# Substitutions in a minibinder against a plant protein kinase

Target, a non-specific serine/threonine protein kinase from Pentapetalae, possibly a single domain of it: MSSLQEVKLSNNQLRFDISKIKLPSELSSLDLHGNLLIGSLTTIINSMTSSSSEVIDVSNNYISGHIPEFVEGSSLKVLNLGSNNISGSIPDSISNLIELEMLDISRNHIMGKIPSSLGQLQKLQWLDVSINEITGQIPGSLSQITNLKHASFRANRLCGEIPQTRPFNIFPPVAYAHNLCLCGKPLGPCKG

Starting binder, a 64-residue minibinder: GSNGKLFTLEVHLTGKRVDVFLKVPQKGKPERIYTVIVNADDFKDDLEWFQWQLDWAEELIKLL

Backbone model:
Amino acid sequence: MSSLQEVKLSNNQLRFDISKIKLPSELSSLDLHGNLLIGSLTTIINSMTSSSSEVIDVSNNYISGHIPEFVEGSSLKVLNLGSNNISGSIPDSISNLIELEMLDISRNHIMGKIPSSLGQLQKLQWLDVSINEITGQIPGSLSQITNLKHASFRANRLCGEIPQTRPFNIFPPVAYAHNLCLCGKPLGPCKG
Amino acid sequence: GSNGKLFTLEVHLTGKRVDVFLKVPQKGKPERIYTVIVNADDFKDDLEWFQWQLDWAEELIKLL
Repeated sequence: MSSLQEVKLSNNQLRFDISKIKLPSELSSLDLHGNLLIGSLTTIINSMTSSSSEVIDVSNNYISGHIPEFVEGSSLKVLNLGSNNISGSIPDSISNLIELEMLDISRNHIMGKIPSSLGQLQKLQWLDVSINEITGQIPGSLSQITNLKHASFRANRLCGEIPQTRPFNIFPPVAYAHNLCLCGKPLGPCKG
Repeated sequence: GSNGKLFTLEVHLTGKRVDVFLKVPQKGKPERIYTVIVNADDFKDDLEWFQWQLDWAEELIKLL
């Protein structure tokens, strides 16, 4: 049976609770960015990570709650949750998104530490955690993500030494700006 | 035919006008686009027309 595989309703001033939607089976791509959507992520995440879905973009809405746990077996390549009202922490199970190429959780109220398991996302090319309330250090394990083309940790509460491998030590200083006490290249040396 | 085909649903809301486009790939041809236009005021809320347009697209796909 044929099924709907892509849904694009971006920039439409839609206003409803996303926890109440029923998505088509086998949906590959959901793009609802730039609306007035509210509610929490659990329904969309559970629906799309239990299928062959590759793209979730719900950025620039008013979505709240926390990032739910991720199950194994996801085909997800793009997860864009940027510019919402999301809180809580990044779950350790983020590493279950082994195909992930793009993670954007910027401009939210995310707290806690960056999990070391994030370093297991070998296909990641884009990482944006900027403008949140994230604490602790940038984990050394992120050095394993050698294919990153873009990363931003800007405007958090991070401290400690930036991973001293490429590309982290050659990203521009702006990628690390407005944190408590990050040090090491591209910033000034750590004082001990 | 469903296998290997990518059916895309796009929606544009302009004021109260909802333009719904179901884009159907064609082998060796430009895609075929099926259109329906509705008024958002004919629905209780945005969730109702959101679910309606998904249902419309899935029903149309069954006929293709």

## The site

Two parts of the binder met the target. Strand 1 ran along target residues Gln5 to Lys8 and was held by backbone hydrogen bonds, with binder Leu6, Phe7 and Leu9 adding hydrophobic contacts. Helix 1 covered a mostly greasy surface: binder Leu47 and Phe50 packed on target Phe16 and Ile21, binder Leu54 on target Val7 and Pro24, and binder Ile61 on target Ser2, Ser3 and Leu4. Polar contacts bordered this area, among them binder Gln51 with the backbone of target Lys22.

None of these proteins was made or assayed; the structures and binding outcomes alike are computed predictions. Each round changed the running best, which at first was the starting binder.

## p.Leu9Tyr

Predicted binding by the p.Leu9Tyr variant trailed that of the running best, and the substitution was dropped. Leu9, in strand 1, had packed on target Leu4 and paired through its backbone with target Glu6 and Lys8. The variant's modelled pose was too uncertain to show what Tyr9 touched. The larger, more polar ring may have suited this spot poorly.

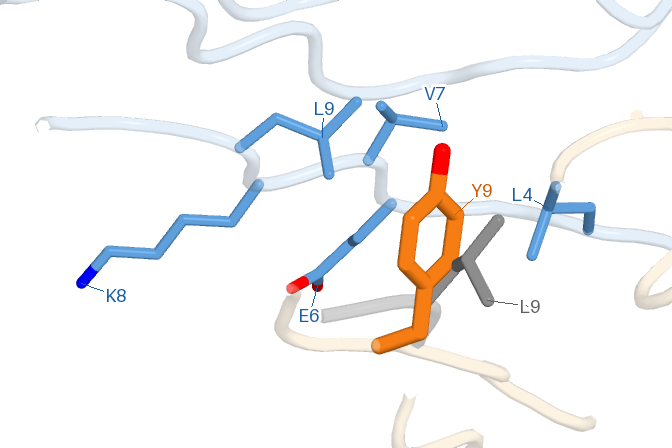
Close-up of p.Leu9Tyr, with the old side chain in gray, the new one in orange and target residues, including Leu4, Val7 and Leu9, in blue. In every panel, a dashed line is a polar contact in that particular model; the discussion ignores those that don't recur across predictions.

## p.Lys5Arg, p.Phe50Trp and p.Gln53Asn

Judged against the running best, the combination of p.Lys5Arg, p.Phe50Trp and p.Gln53Asn was predicted to confer diminished binding, and it was not kept. Phe50, on helix 1, had packed on target Leu9, Phe16 and Ile21, whereas Lys5 and Gln53 had only grazed target Gln5 and Leu9 respectively. No reliable new contacts could be read, and the round could not separate the three effects.

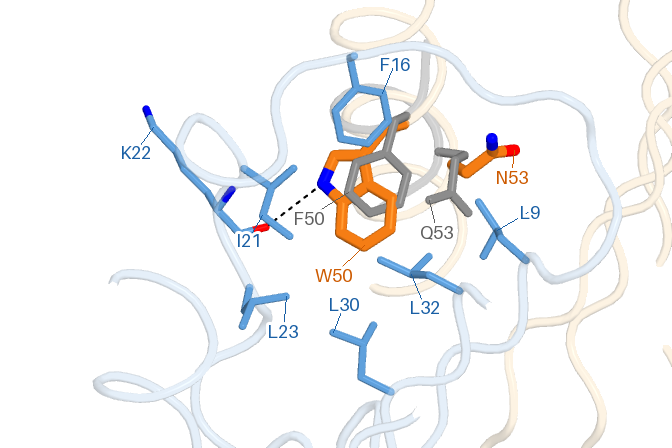
Close-up of p.Phe50Trp and p.Gln53Asn near target Leu9, Phe16 and Ile21.

## p.Leu54Glu

The reading of p.Leu54Glu was a probable large loss in predicted affinity, so Leu54 stayed. This helix 1 residue had packed on target Val7 and Pro24. The new contacts were unclear, but a negative charge facing two nonpolar residues is a likely reason for the loss.

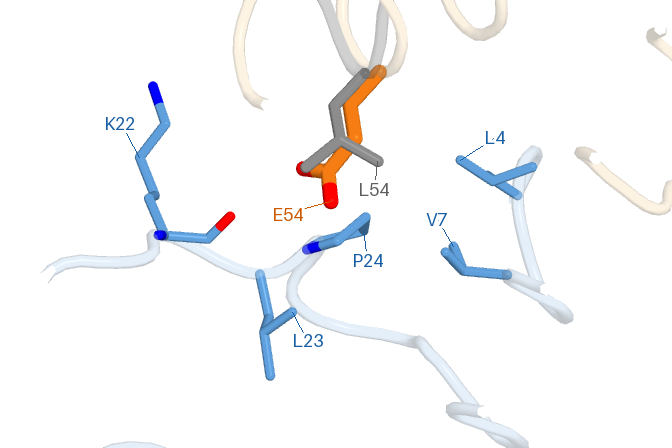
Close-up of p.Leu54Glu near target Val7 and Pro24.

## p.Phe50Trp

With p.Phe50Trp introduced alone, the predicted affinity of the binder for the target fell, and the running best was unchanged. The substitution was therefore unfavorable in the model without its two earlier companions. Phe50 had lain against target Leu9, Phe16 and Ile21; the contacts of Trp50 were not resolved. Tryptophan is also aromatic, so its greater size may be what this spot disfavored.

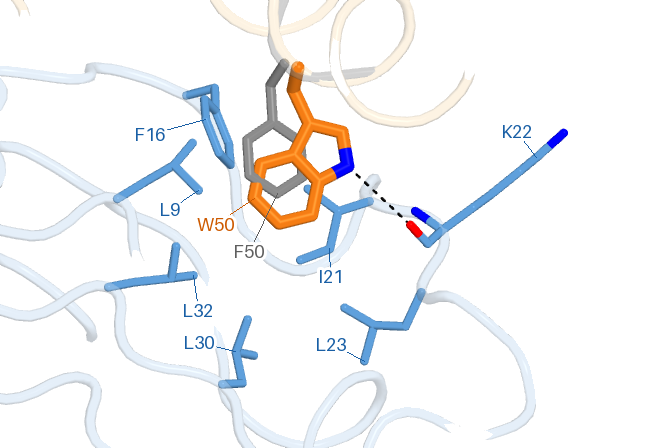
Close-up of p.Phe50Trp near target Leu9, Phe16 and Ile21.

## p.Leu13Lys

The p.Leu13Lys form of the binder was predicted to grip the target much more tightly, and it became the running best. Position 13, in strand 1, kept both its backbone hydrogen bond to target Asn12 and its packing on that residue. A charged side chain probably suits this polar neighbor better than leucine does. Elsewhere, the model gained a backbone hydrogen bond from binder Phe7 to target Gln5, and contacts from binder Thr8 to target Lys8 and from binder Gln53 to target Leu9.

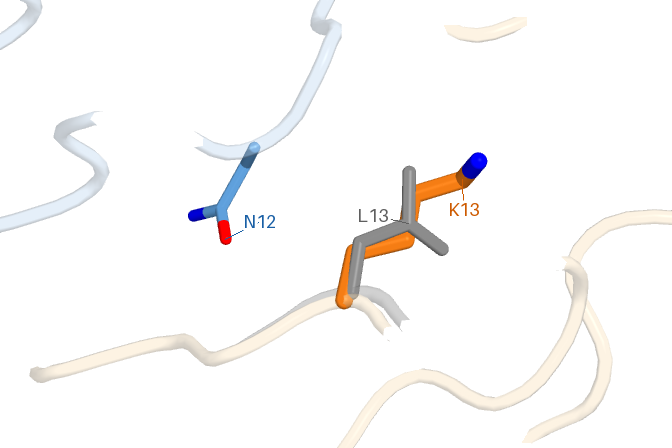
Close-up of p.Leu13Lys beside target Asn12.

## p.Ser2Asn

Predicted binding by the p.Ser2Asn variant resembled that of the running best, and the substitution was not carried forward. Residue 2 lies in the N-terminal loop and had no lasting target contact before or after. The model did lose a hydrogen bond from binder Glu58 to the backbone of target Leu4, with no clear effect on the outcome.

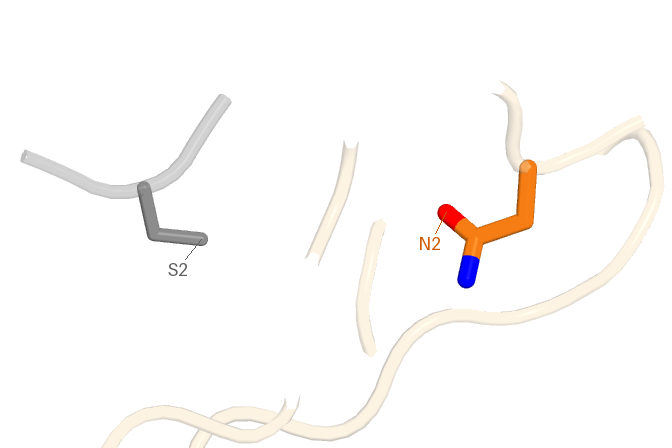
Close-up of p.Ser2Asn, with the old binder laid onto the new pose and no target residue close enough to be drawn.

## p.Gln51Met

Judged against the running best, p.Gln51Met was predicted to confer greatly diminished binding, and Gln51 was retained. On helix 1, the glutamine side chain had hydrogen-bonded to the backbone of target Lys22 and packed on that residue. Met51 still packed there and reached target Ile21, but the hydrogen bond was gone. Methionine lacks glutamine's polar amide, so the lost bond is a plausible cause. The contacts gained elsewhere with Lys13 also disappeared.

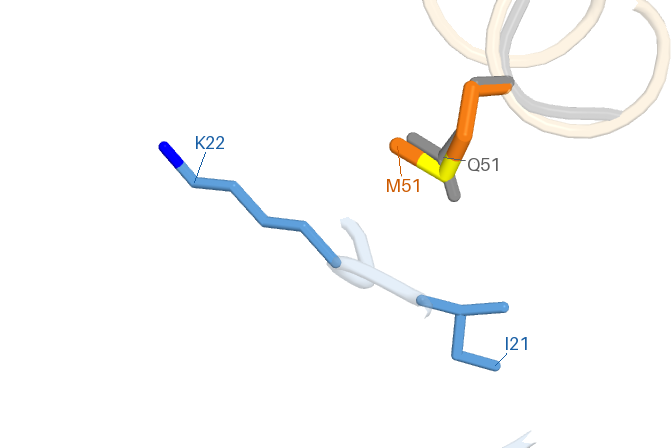
Close-up of p.Gln51Met near target Ile21 and Lys22.

## p.Asn3His, p.Lys5Arg and p.Trp49Leu

The reading of p.Asn3His, p.Lys5Arg and p.Trp49Leu together was a probable gain in predicted affinity, and all three were carried forward. His3 made no lasting target contact, and Arg5 only brushed target Gln5. On helix 1, Trp49 had packed on target Leu9 and Leu14, while Leu49 hardly reached Leu14. The direct contacts therefore do not explain the gain, and none of the three can be given the credit.

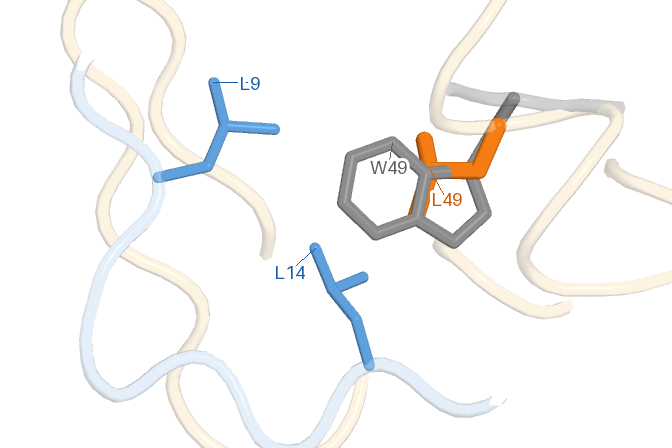
Close-up of p.Trp49Leu near target Leu9 and Leu14.

## p.Phe21Asp, p.Glu31Ile and p.Gln51Met

With p.Phe21Asp, p.Glu31Ile and p.Gln51Met introduced, the predicted affinity of the binder for the target fell sharply, and none was kept. Residues 21 and 31 had no lasting target contact in either version. Met51 again packed on target Ile21 and Lys22 without the hydrogen bond to the Lys22 backbone. The result agrees with the earlier p.Gln51Met round, although the other two substitutions may have contributed.

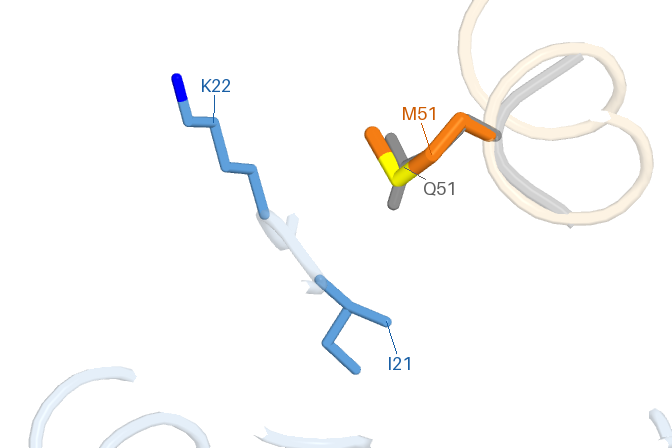
Close-up of p.Gln51Met near target Ile21 and Lys22.

## p.Leu6Phe, p.Leu9Val and p.Ile61Val

The form of the binder carrying p.Leu6Phe, p.Leu9Val and p.Ile61Val was predicted to grip the target much less tightly, and it was set aside. Phe6 kept its contact with target Gln5 but lost Glu6. Val9 kept its strand pairing and touched target Val7 as well as Leu4. Val61, near the end of helix 1, lost target Leu4 while keeping Ser2 and Ser3. The shorter side chain at 61 may have given up useful hydrophobic contact, but the effects were not separated.

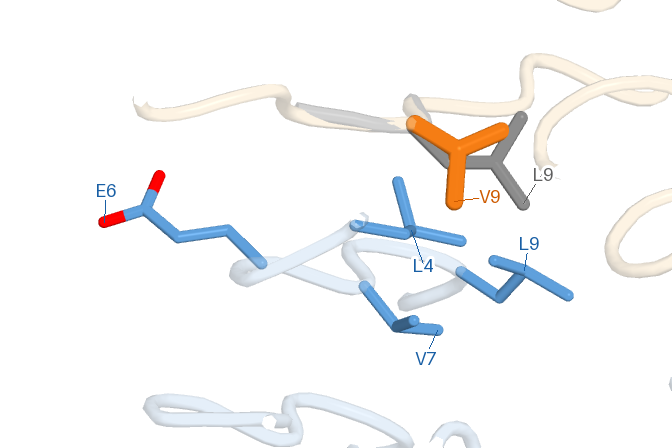
Close-up of p.Leu9Val near target Leu4, Glu6 and Val7.

## p.Leu9Phe

Predicted binding by the p.Leu9Phe variant trailed far behind that of the running best, which kept Leu9. Phe9 preserved the backbone pairing and packed on target Leu4, Val7 and Leu9, more residues than leucine had touched. Next to it, however, binder Thr8 lost its hydrogen bond to target Glu6 and its packing on target Lys8, and binder Phe7 lost one backbone hydrogen bond to target Gln5. The bulkier ring may have disturbed these neighbors.

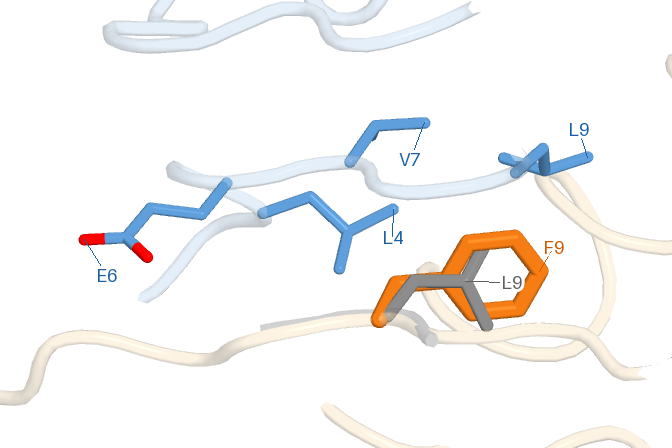
Close-up of p.Leu9Phe near target Leu4, Val7 and Leu9.

## p.Pro25Ala

Judged against the running best, p.Pro25Ala was predicted to confer improved binding, and it was carried forward. Residue 25 sits in strand 2 and had no lasting target contact before or after; binder Asp46 even lost its packing on target Arg15. The contacts do not account for the gain. Alanine has the backbone N–H that proline lacks, which may suit the binder's own strand.

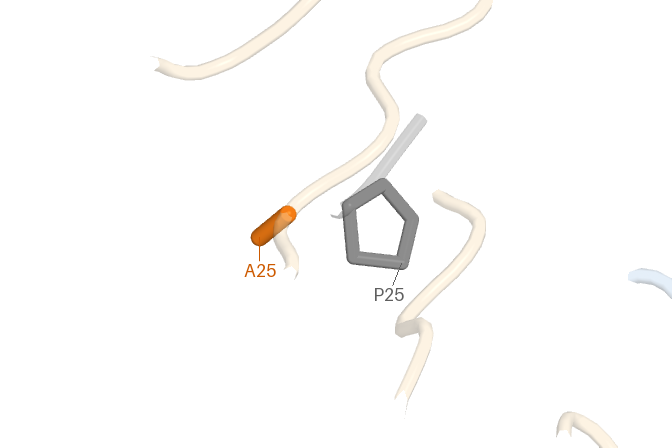
Close-up of p.Pro25Ala, with no target residue close enough to be drawn.

## p.Leu6Phe, p.Phe7Leu and p.Leu22Met

The reading of p.Leu6Phe, p.Phe7Leu and p.Leu22Met together was a probable loss in predicted affinity, and the running best stood. Phe6 kept target Gln5 and Glu6. Leu7 kept its backbone bonds and touched target Ser2, Ser3, Leu4 and Gln5, while Met22 packed more firmly on target Leu4. Binder Glu58 lost its hydrogen bond to the Leu4 backbone, but that loss had also accompanied the neutral p.Ser2Asn. The cause remains unclear.

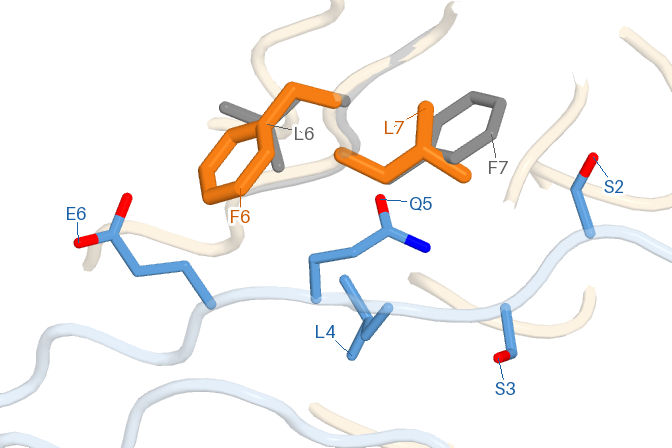
Close-up of p.Phe7Leu and p.Leu6Phe near target Ser2, Leu4, Gln5 and Glu6.

## p.Trp56Tyr

With p.Trp56Tyr introduced, the predicted affinity of the binder for the target held steady, and Trp56 was retained. This helix 1 residue made no lasting target contact in either form, which fits the lack of effect.

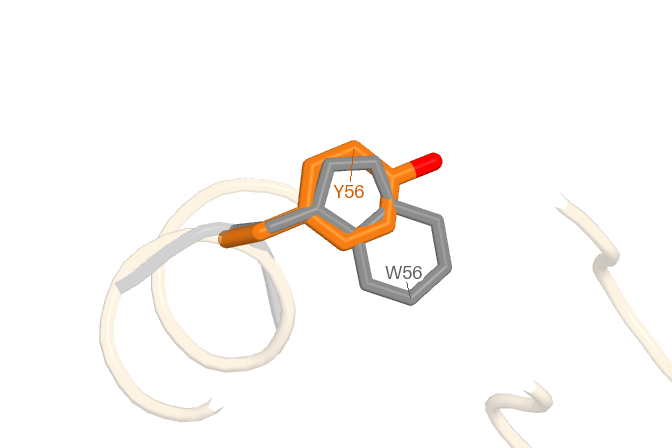
Close-up of p.Trp56Tyr, with no target residue close enough to be drawn.

## p.His12Gln, p.Glu58Asn and p.Ile61His

The form of the binder carrying p.His12Gln, p.Glu58Asn and p.Ile61His was predicted to grip the target much less tightly, and it was rejected. Gln12, like His12, only skimmed target Asn12. Asn58 lost the hydrogen bond to the backbone of target Leu4. His61 gained hydrogen bonds to the backbones of target Ser2 and Ser3 but gave up packing on Leu4. Replacing a greasy side chain with a polar one beside Leu4 may have hurt, though the round does not isolate it.

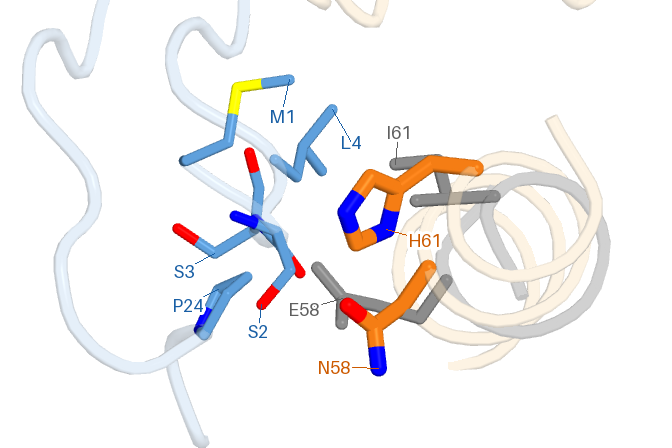
Close-up of p.Ile61His and p.Glu58Asn near target Ser2, Ser3 and Leu4.

## p.Glu58Gln

Predicted binding by the p.Glu58Gln variant resembled that of the running best, and Glu58 was kept. Gln58 preserved the hydrogen bond to the backbone of target Leu4 and also packed on target Pro24. The negative charge therefore seems unnecessary here.

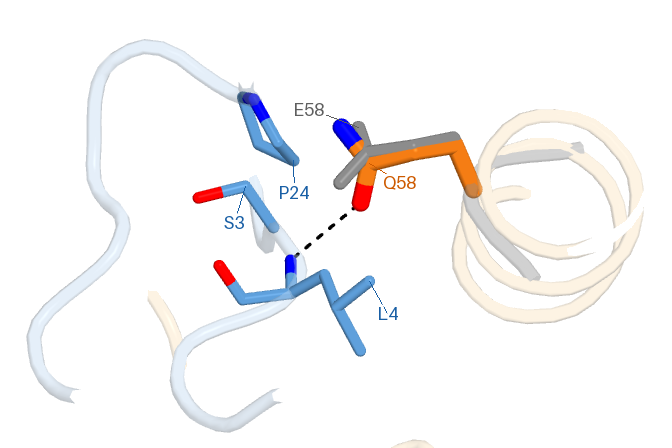
Close-up of p.Glu58Gln near target Ser3, Leu4 and Pro24.

## p.Arg5Tyr, p.Phe7Leu and p.His12Gln

Judged against the running best, the combination of p.Arg5Tyr, p.Phe7Leu and p.His12Gln was predicted to confer diminished binding, and it was not adopted. Arg5 had hydrogen-bonded to target Ser2; Tyr5 only grazed Ser2 and Gln5. Leu7 kept its backbone bonds but exchanged target Leu4 for Ser3. Gln12 changed little. The lost hydrogen bond and the smaller residue 7 are both possible causes.

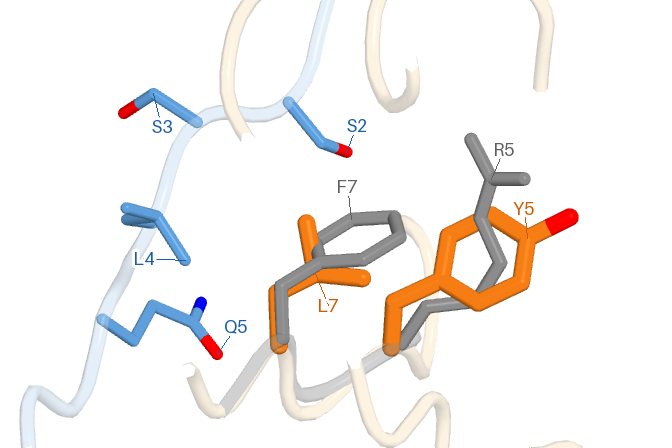
Close-up of p.Phe7Leu and p.Arg5Tyr near target Ser2, Leu4 and Gln5.

## p.Leu9Tyr on the current background

The reading of p.Leu9Tyr, now on the improved binder, was a probable large loss in predicted affinity, and Leu9 stayed. Tyr9 kept the strand pairing and the packing on target Leu4 and Val7, and it added target Leu9. Binder Glu58 also gained a hydrogen bond to target Ser3. The listed contacts do not explain the loss.

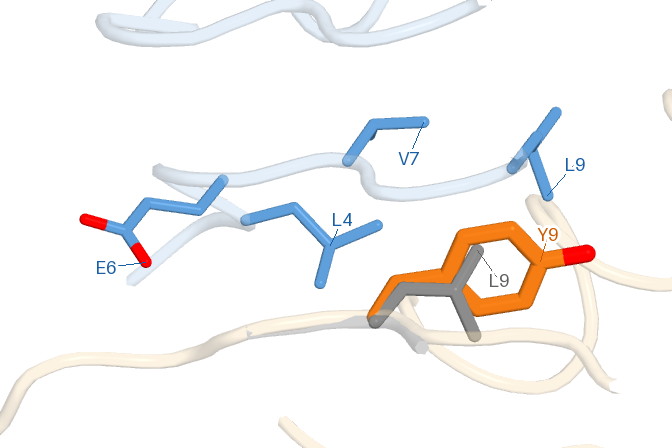
Close-up of p.Leu9Tyr near target Leu4, Val7 and Leu9.

## The final design

The best predicted binder carried p.Asn3His, p.Lys5Arg, p.Leu13Lys, p.Pro25Ala and p.Trp49Leu, and was predicted to bind far better than the starting design.

Final binder: GSHGRLFTLEVHKTGKRVDVFLKVAQKGKPERIYTVIVNADDFKDDLELFQWQLDWAEELIKLL

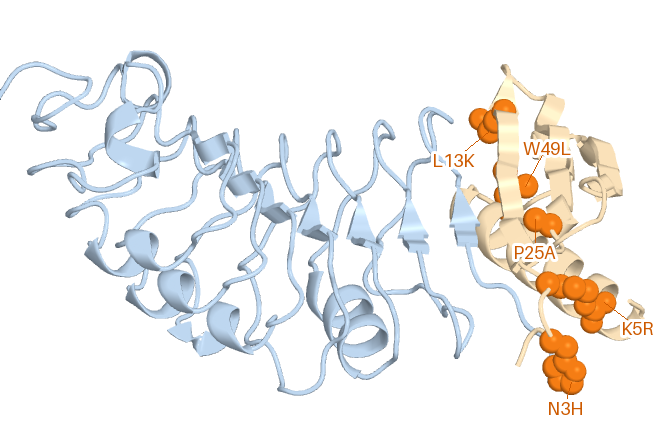
The whole final complex, with the target in pale blue, the binder in pale orange, and the side chains of p.Asn3His, p.Lys5Arg, p.Leu13Lys, p.Pro25Ala and p.Trp49Leu as orange spheres.

## What this target wants from a binder

The predictions favor a strand that pairs with target Gln5 to Lys8, with leucine at binder position 9. Phenylalanine and tyrosine both lowered predicted binding there despite keeping the pairing in the poses that could be read; valine was tried only in company. Lysine is favored at position 13, beside target Asn12. Leu6 and Phe7 are best left alone, although their replacements were never tested singly.

On the helix, the predictions favor phenylalanine over tryptophan at position 50 and a hydrophobic residue, not glutamate, at position 54. Position 51 calls for a side chain that can hydrogen-bond to the backbone of target Lys22, as glutamine does; methionine packed there but was predicted to bind much worse. At position 58, glutamate and glutamine served equally well. Isoleucine at position 61 is the cautious choice, since valine and histidine both appeared only in losing combinations.

Away from the direct contacts, alanine was favored over proline at position 25. His3, Arg5 and Leu49 helped as a group, with their separate shares unknown. The main things to avoid are charge against target Val7 and Pro24, larger aromatic rings at positions 9 and 50, and the assumption that more contacts mean tighter predicted binding.